# Case Study: A Nanobody Against a DUF2187 Domain-Containing Protein

The target is a DUF2187 domain-containing protein from Sporosarcina.

Target sequence: MYAIHYFEDKVEVLNVASRIIPAADESVRIKGRNGKIVSVEKVGETKYFVVVEFEKIVEKSSANLSKFGMKRK

Starting nanobody, numbered sequentially along the chain: QVQLVESGGGLVQAGGSLRLSCAASGSISSIYVMGWYRQAPGKQRELVATISSEGSTDYADSVKGRFTISRDNAKNTVYLQMNSLKPEDTAVYYCRHVQVLRSRLEVYWGQGTQVTVSS

The predicted pose of the binder on its target:
Amino acid sequence: MYAIHYFEDKVEVLNVASRIIPAADESVRIKGRNGKIVSVEKVGETKYFVVVEFEKIVEKSSANLSKFGMKRK
Amino acid sequence: QVQLVESGGGLVQAGGSLRLSCAASGSISSIYVMGWYRQAPGKQRELVATISSEGSTDYADSVKGRFTISRDNAKNTVYLQMNSLKPEDTAVYYCRHVQVLRSRLEVYWGQGTQVTVSS
């Protein structure tokens, strides 16, 4: 069993025991949020650090802003 | 960036003791694991001992009961107390610092310090 510590930036978002070590580029869902594993590093005999990048929440249409950026200035 | 400075290596008789130090400087994250790995000639680098920013320790089976890792948080320095040394402990010992900073895993290695245990 390995201790897998999942991080978003400096925040540990999940710590689980697993027989399987996750790999970079795998999709994950943590506490209702979808993300992708960016990196995995062994940090002890049975401990791993994993950094996750979560899906952005689309607040505005960024494509519209970039397409019409000059008009808004 | 993190810089690591190792010290404390040397030549010692079997049954003796040494204390290694590794001082970290630069942009140190609040989330890290520091420790030592060692590599003997012709062998792969192996984990010896680690300590996390929250104080959790981990040891290779070959050194349990003989080596103790500790940390001085104010100095960002980890120590490896090596007691009851054996010739098979002879290796270059490398300090390693792994941290999570700005959504990245950063890994740093020291230059290594030689430990030689004569029989």

Every structure and every binding outcome described here was computed by a model; none was measured in a laboratory.

## Ser29Tyr + Asp58Arg

The first variant changed two binder loops. Ser29, in CDR1, only grazed target Lys10. Asp58, in CDR2, lay against target Gly44 and Glu45, and its side chain hydrogen-bonded to the backbone of Glu45.

The pair was predicted to destabilize the complex severely, and the starting design was kept. The model could not settle on a placement for the variant, so there were no new contacts to read. Arg58 reversed the charge at a position that had been making a hydrogen bond, which may have contributed, but the two substitutions were not separated.

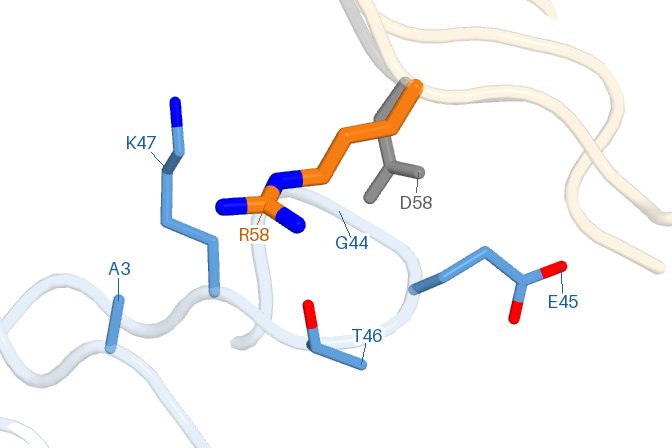
Asp58Arg near target Gly44 and Glu45, with the old side chain in gray, the new one in orange and target residues in blue; the variant is laid onto the earlier design's pose. Only one of the repeated predictions is pictured each time, with dashes for its possible hydrogen bonds; some don't hold up in repeat predictions, and the text doesn't count them.

## Ile31Pro + Ser56Ile

Ile31, in CDR1, packed against target Phe7, Lys10 and Phe49. Ser56, in CDR2, made only marginal contact with target Lys47.

Together these substitutions brought a predicted gain, and the variant became the best design so far. Pro31 still packed on Phe7 and Lys10 but gave up Phe49, while Ile56 touched Lys47 as lightly as the serine had. The binder's unchanged Ser29 picked up a hydrogen bond to target Lys10. That polar contact may have helped, though the contacts do not show which substitution mattered.

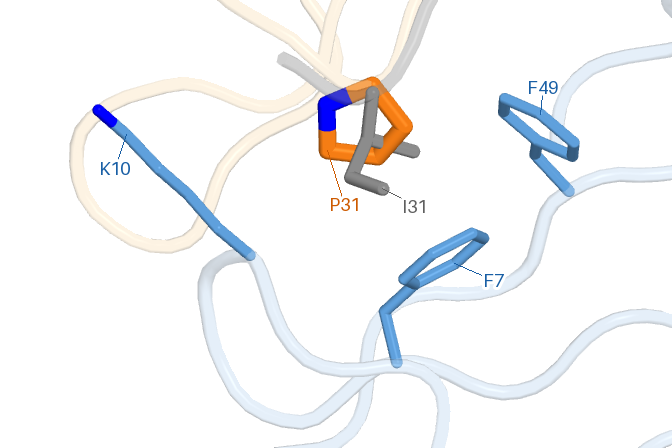
Ile31Pro beside target Phe7, Lys10 and Phe49.

## Ser103Glu

Ser103, in CDR3, met the target through its backbone, which hydrogen-bonded to target Asp9. The substitution put an acidic side chain at this position.

A large predicted loss followed, and the best design so far stayed in place. No dependable placement emerged for the variant. The likely problem was charge: a glutamate here would have sat close to the acidic Asp9.

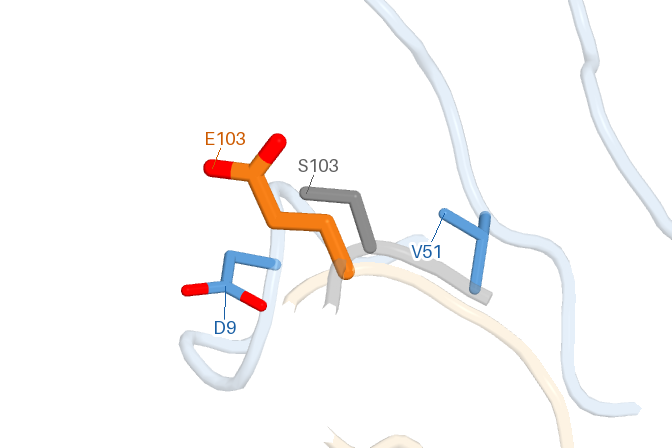
Ser103Glu near target Asp9 and Val51, with the variant laid onto the earlier design's pose.

## Tyr59Pro + Ser103Asp + Leu105Gly

Tyr59, in CDR2, skimmed target Glu45. Ser103 again offered its backbone to target Asp9. Leu105, in CDR3, was far more embedded, packing against target Ser39, Val40, Glu41, Phe49 and Val51.

This variant, too, was predicted to destabilize the complex by a wide margin, and it was dropped. The model gave no trustworthy pose. Glycine has no side chain with which to replace leucine's broad nonpolar contact, and Asp103 again brought negative charge near Asp9. Either could have contributed, and the combination cannot apportion the loss.

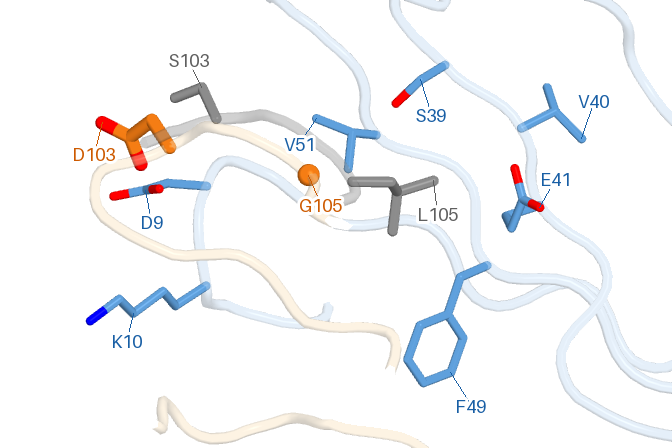
Leu105Gly and Ser103Asp around target Asp9, Val40, Phe49 and Val51, with the variant laid onto the earlier design's pose.

## Asp58Asn + Val98Ser + Val100Pro

Asp58 kept its hydrogen bond to the backbone of target Glu45 and its packing on Gly44 and Glu45. In CDR3, Val98 packed on target Glu41 and Val43, and Val100 on Phe7, Asp9 and Val51.

The predicted loss was large, and the best design so far was unchanged. Once more the variant had no reliable placement. The substitutions removed a charge from CDR2 and replaced a nonpolar CDR3 side chain with a polar one, both plausible sources of trouble, but no single change can be blamed.

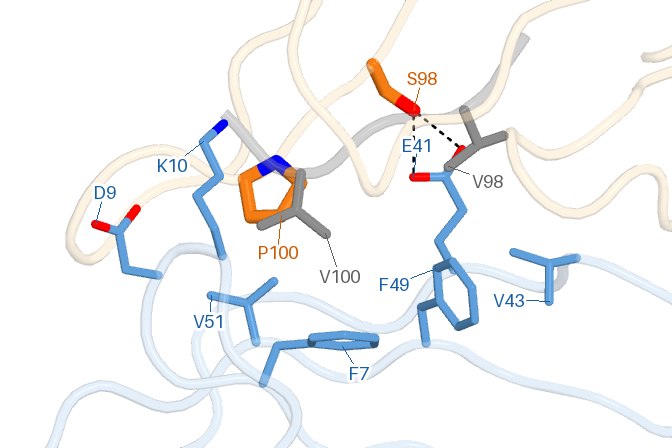
Val100Pro and Val98Ser near target Phe7, Glu41, Val43 and Val51.

## Ser29Asn + Arg96Lys + Val100Leu

Ser29 now held its hydrogen bond to target Lys10. Arg96, in CDR3, formed a salt bridge with target Glu41, and its side chain hydrogen-bonded to the backbone of Lys42. Val100 packed on Phe7, Asp9 and Val51.

The trio was predicted to destabilize the complex, and it was not carried forward. Lys96 preserved both polar contacts, but Asn29 merely brushed Lys10, and Leu100 retained only Phe7. Binder Leu47 gained packing on target Lys42, while Pro31 lost Phe7. The larger Leu100 may have fitted less well than valine, though Asn29's lost hydrogen bond is an equally reasonable suspect.

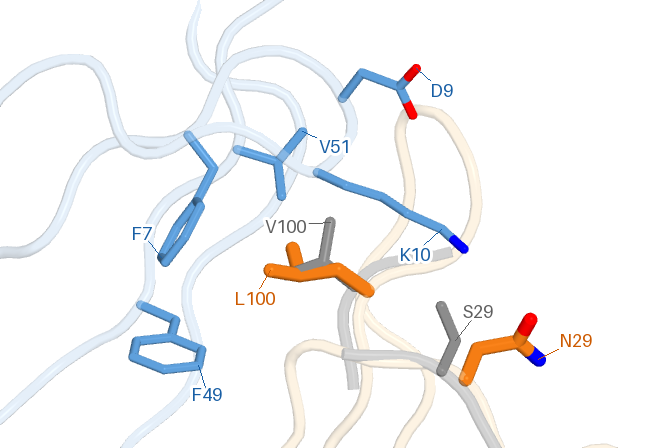
Val100Leu and Ser29Asn beside target Phe7, Asp9, Lys10 and Val51.

## Arg104Trp

Arg104, in CDR3, made only glancing contact with target Ser39 and Val51. Tryptophan replaced its charge with a large aromatic surface.

The result was a predicted loss, so the arginine remained. Trp104 reached Val38 as well as Ser39 and Val51, but all three contacts were slight. A bulky aromatic group with so little target surface to cover probably had a poor fit.

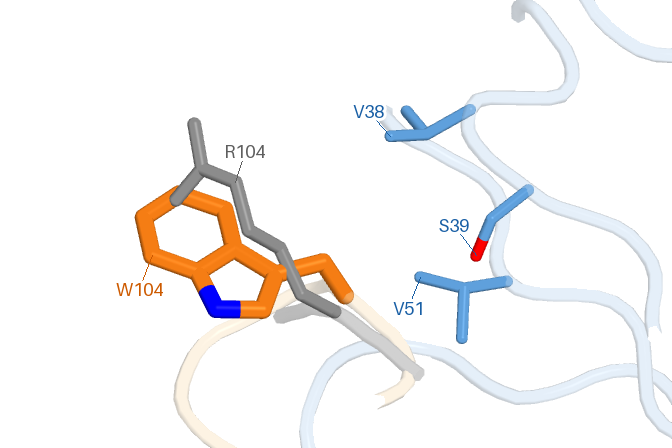
Arg104Trp near target Val38, Ser39 and Val51.

## Ser103Arg

Position 103 was changed again, this time to a basic residue. As before, Ser103 contributed a backbone hydrogen bond to target Asp9.

This substitution was predicted to stabilize the complex, and it entered the best design so far. Arg103 formed a salt bridge with target Glu53, in place of the backbone contact with Asp9. Positive charge appears to suit this acidic neighborhood, in keeping with the predicted losses when Glu or Asp stood here.

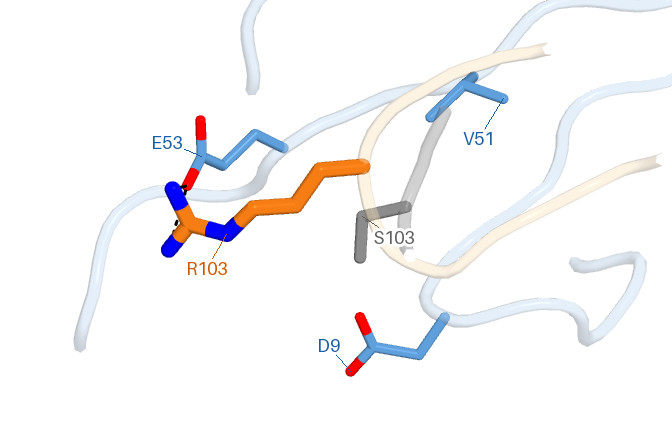
Ser103Arg near target Asp9, Val51 and Glu53.

## Val33Thr + Val100Pro + Val107Glu

Val33, in CDR1, packed on target Val43 and Phe49. Val100 now packed on Phe7 and Phe49, and Val107, also in CDR3, rested against Glu41.

The variant suffered a large predicted loss and was set aside. Thr33 and Pro100 kept their predecessors' packing, and the backbone at 100 even gained a hydrogen bond to target Lys10. The backbone of binder Arg102 gained one to Asp9. Glu107, however, placed negative charge close to Glu41, a likely source of repulsion. Elsewhere, Thr50 lost its hydrogen bond to the backbone of Val43, Asp58 its packing on Gly44, and Val98 its packing on Glu41. The separate effects remain unknown.

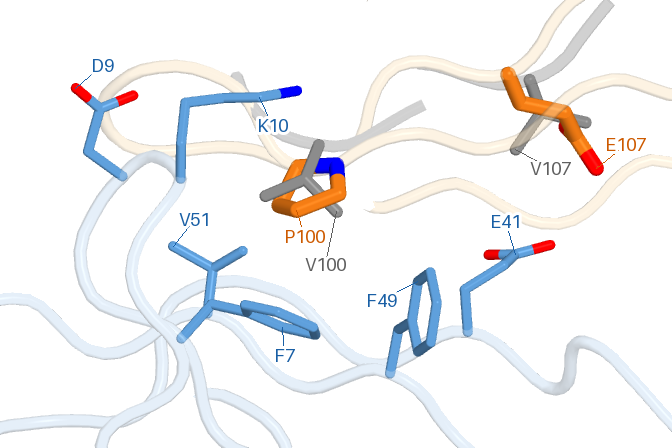
Val100Pro and Val107Glu around target Phe7, Lys10, Glu41 and Phe49.

## Val33Ile + Val107Gly

The same two valines were altered differently. Val33 touched target Val43 and Phe49; Val107 packed on Glu41.

The pair brought a predicted loss, and both valines stayed. Ile33 held the same two target residues, whereas Gly107 scarcely met Glu41. Thr50 lost its hydrogen bond to Val43's backbone, and Asp58 lost both its packing on Gly44 and its hydrogen bond to Glu45's backbone. Ile33's extra bulk may have disturbed these neighbors, but the missing side chain at 107 could also have mattered.

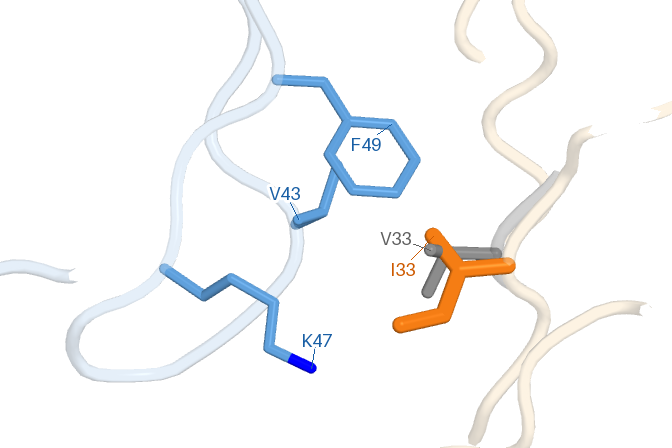
Val33Ile near target Val43, Lys47 and Phe49.

## Asp58Phe

Here Asp58 was changed alone. It packed on target Gly44 and Glu45 and used its side chain to hydrogen-bond to the backbone of Glu45.

The predicted loss was large, and aspartate was retained. The binder shifted on the target, leaving Phe58 without a lasting contact. Thr50's hydrogen bond to Val43 and Arg103's salt bridge with Glu53 disappeared as well. A nonpolar aromatic ring could replace neither the charge of aspartate nor its hydrogen bond.

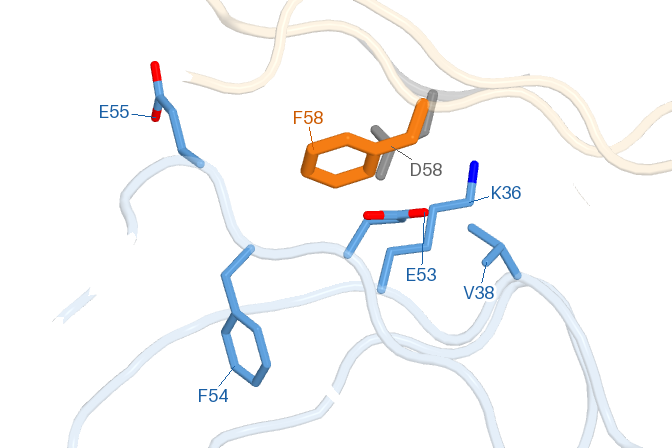
Asp58Phe with target Lys36, Val38, Glu53, Phe54 and Glu55, the old binder laid onto the new pose.

## Ser29Asp + Val33Asn

Ser29 hydrogen-bonded to target Lys10, and Val33 packed on Val43 and Phe49. Both substitutions lay in CDR1.

The complex was predicted to be strongly destabilized, and the best design so far did not change. This happened even though Asp29 formed a salt bridge with Lys10 and Asn33 still packed on Val43 and Phe49. A polar amide beside those nonpolar residues may have been costly, but the contacts alone do not explain the size of the loss.

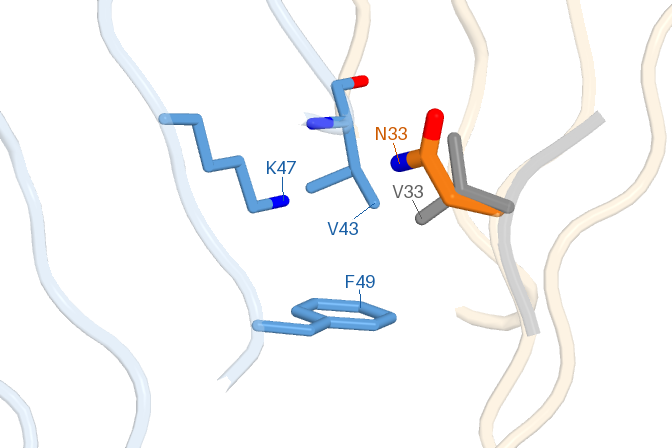
Val33Asn near target Val43, Lys47 and Phe49.

## Val33Lys + Ile56Ser

Val33 was again packed on target Val43 and Phe49. Ile56, introduced earlier, had no steady contact with the target.

A large predicted loss ruled this variant out. The binder adopted a different pose, in which Lys33 made a salt bridge with Glu41, hydrogen-bonded to the backbone of Lys42 and packed on Glu41, Lys42 and Val43. Ser56 packed on Glu45. Despite these additions, contact with Phe49 was gone; a charged side chain was probably a poor substitute for valine beside that aromatic residue.

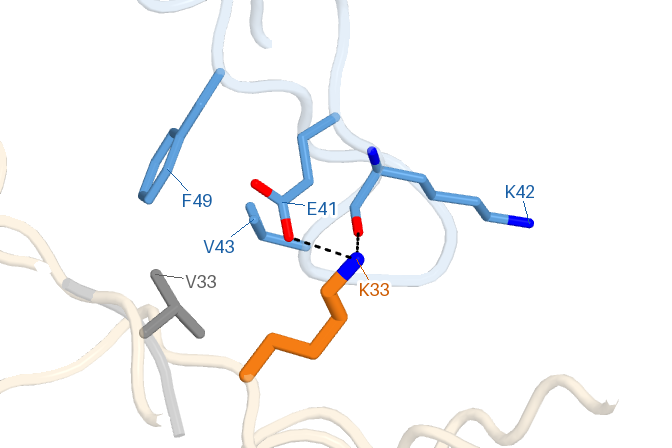
Val33Lys near target Glu41, Lys42, Val43 and Phe49.

## Thr50Val + Tyr59Asn + Arg104Ser

Thr50, in CDR2, used its side chain to hydrogen-bond to the backbone of target Val43. Tyr59 grazed Glu45, and Arg104 lightly touched Ser39 and Val51.

The three together gave a predicted gain, and this variant became the best design so far. Val50 met Val43 and Gly44 only slightly, while Asn59 and Ser104 made the same faint contacts as their predecessors. Asp58 also lost its packing on Gly44. The contacts therefore do not account for the improvement, nor do they reveal which substitution produced it.

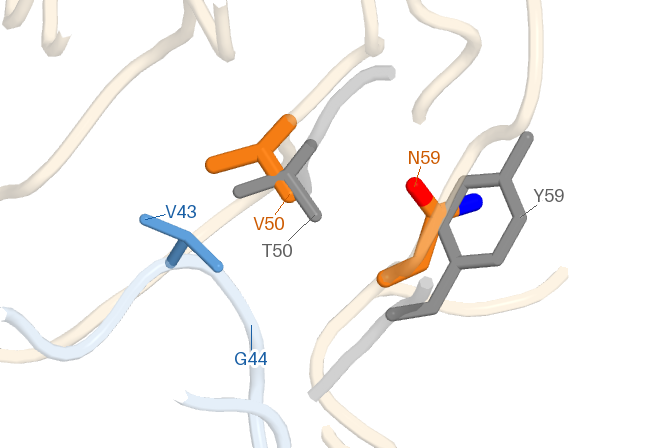
Thr50Val and Tyr59Asn near target Val43 and Gly44.

## Ser30Ala

Ser30, in CDR1, hydrogen-bonded to target Lys10 through its backbone. The substitution removed only the side chain's hydroxyl group.

Predicted binding was essentially unchanged, so the existing design was kept. Ala30 made the same backbone hydrogen bond, which suggests that the serine side chain contributed little here.

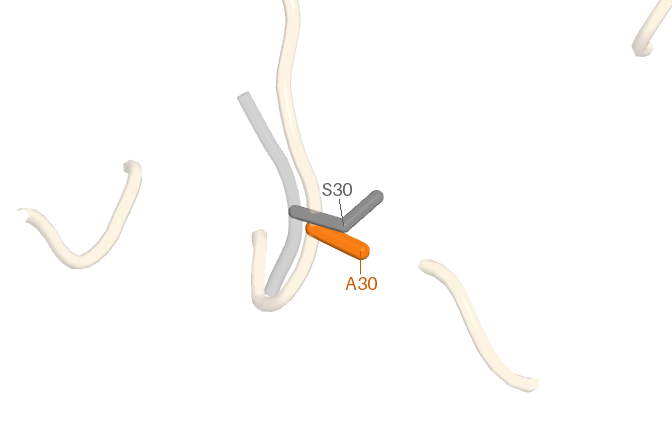
Ser30Ala, with no target residue close enough to be drawn.

## Asp58Asn

Asparagine, tried earlier at position 58 in a group, was now tested alone. Asp58 packed on target Glu45 and hydrogen-bonded to its backbone.

The variant was predicted to be much less stable in complex, and aspartate stayed. No reliable pose was found. Asparagine is similar in size and can still hydrogen-bond, so the negative charge itself was probably important.

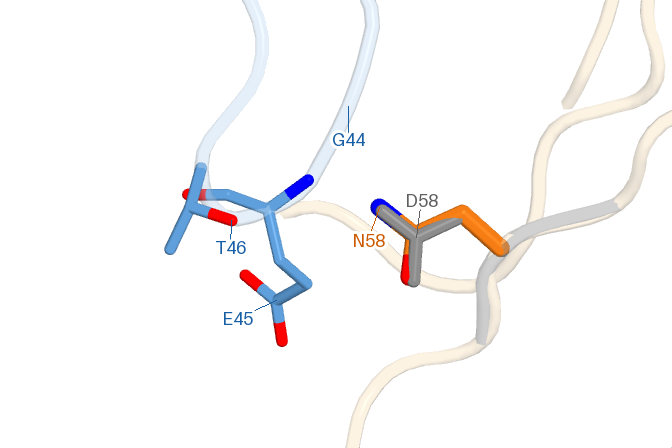
Asp58Asn near target Gly44, Glu45 and Thr46, with the variant laid onto the earlier design's pose.

## Asp58Asn + Leu101Lys + Ser104Ile

Asp58 had the same role as before. In CDR3, Leu101 only brushed target Lys10, and Ser104 made slight contact with Ser39 and Val51.

This combination also brought a large predicted loss and was not adopted. The model again found no convincing placement. Asp58Asn alone had already had this effect, so its lost charge could be enough to explain the outcome; the contributions of Lys101 and Ile104 cannot be judged.

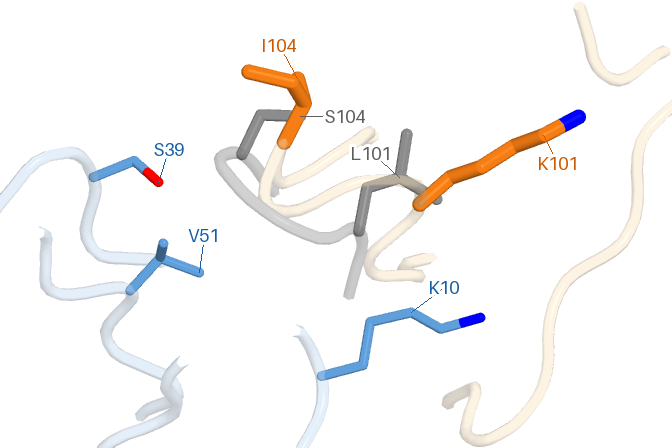
Ser104Ile and Leu101Lys near target Lys10, Ser39 and Val51, with the variant laid onto the earlier design's pose.

## Asp58Thr + Asn59Asp

This variant removed the acid at 58 and placed one at 59. Asp58 packed on and hydrogen-bonded to target Glu45, while Asn59 barely reached that residue.

Again the predicted loss was large, and the best design so far stood. The pose was unresolved. An acid one position along did not make up for the missing Asp58, which suggests that the location of the charge matters as well as its presence.

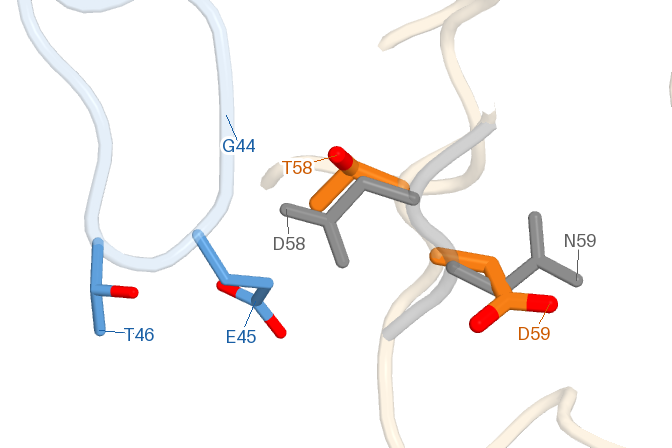
Asp58Thr and Asn59Asp near target Gly44, Glu45 and Thr46, with the variant laid onto the earlier design's pose.

## Val98Met

Val98 packed on target Glu41 and Val43. Methionine kept the position nonpolar but made the side chain longer.

The substitution was predicted to destabilize the complex strongly, and valine was retained. Met98 kept both contacts and added Phe49, yet binder Leu47 lost its packing on Glu45, and a backbone-to-backbone hydrogen bond between Arg102 and target Asp9 vanished. The longer side chain may have upset the surrounding fit.

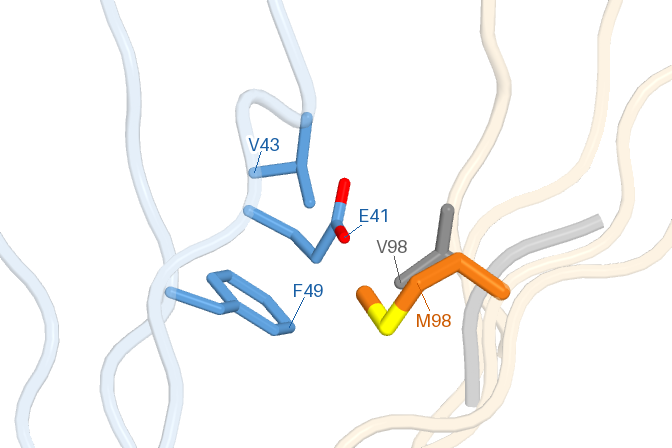
Val98Met near target Glu41, Val43 and Phe49.

## The final design

The best design overall was the variant that introduced Thr50Val + Tyr59Asn + Arg104Ser, building on Ile31Pro + Ser56Ile and Ser103Arg. It was predicted to bind far better than the starting nanobody.

Final sequence: QVQLVESGGGLVQAGGSLRLSCAASGSISSPYVMGWYRQAPGKQRELVAVISSEGITDNADSVKGRFTISRDNAKNTVYLQMNSLKPEDTAVYYCRHVQVLRRSLEVYWGQGTQVTVSS

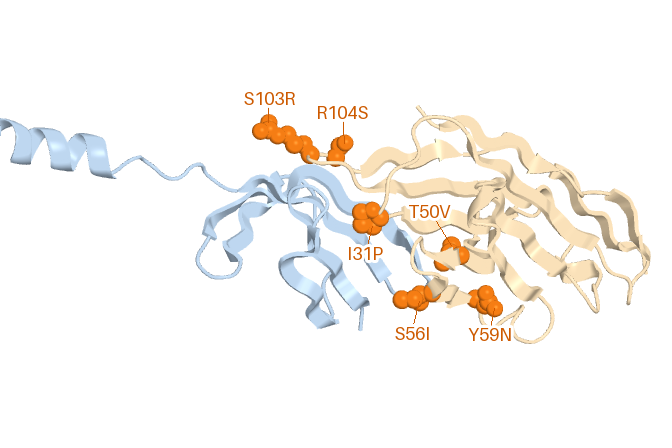
The whole final complex, with the target in pale blue, the binder in pale orange and the side chains that differ from the start as orange spheres.

## What this target wants from a binder

The predictions favor a nonpolar core flanked by well-placed charges. In the final model, binder Val33, Val98, Val100 and Leu105 packed around target residues including Phe7, Val43, Phe49 and Val51. Compact nonpolar side chains are the safest choice at 33, 98 and 100. Methionine at 98 was costly by itself; the alternatives at 33 and 100 always arrived with other substitutions, so the case there is less certain. Leu105 had the broadest contact, but its replacement by glycine was tested only in a group.

Position 58 calls for aspartate. Asn and Phe each failed alone in the predictions, and variants carrying Arg or Thr also lost heavily. Its side chain bonded to the backbone of target Glu45, and neither a neutral look-alike nor an acid at 59 replaced it.

The target's acidic residues favor basic partners. Arg103 paired with Glu53, and Arg96 with Glu41. Acids at 103 are best avoided, and probably at 107 too, where Val107 lies against Glu41. Lys96 kept Arg96's polar contacts but was tested only in a losing group.

At the edge near target Lys10, Ser29 supplied a hydrogen bond, and position 30 worked through its backbone, tolerating alanine. Pro31 and Ile56 were favored as a pair, as were Val50, Asn59 and Ser104 as a trio; their individual merits are unknown. A bulky tryptophan at 104 was unfavorable. The broader lesson is that added contacts did not guarantee a predicted gain: Asp29, Lys33 and Met98 all came with new ones in variants that lost.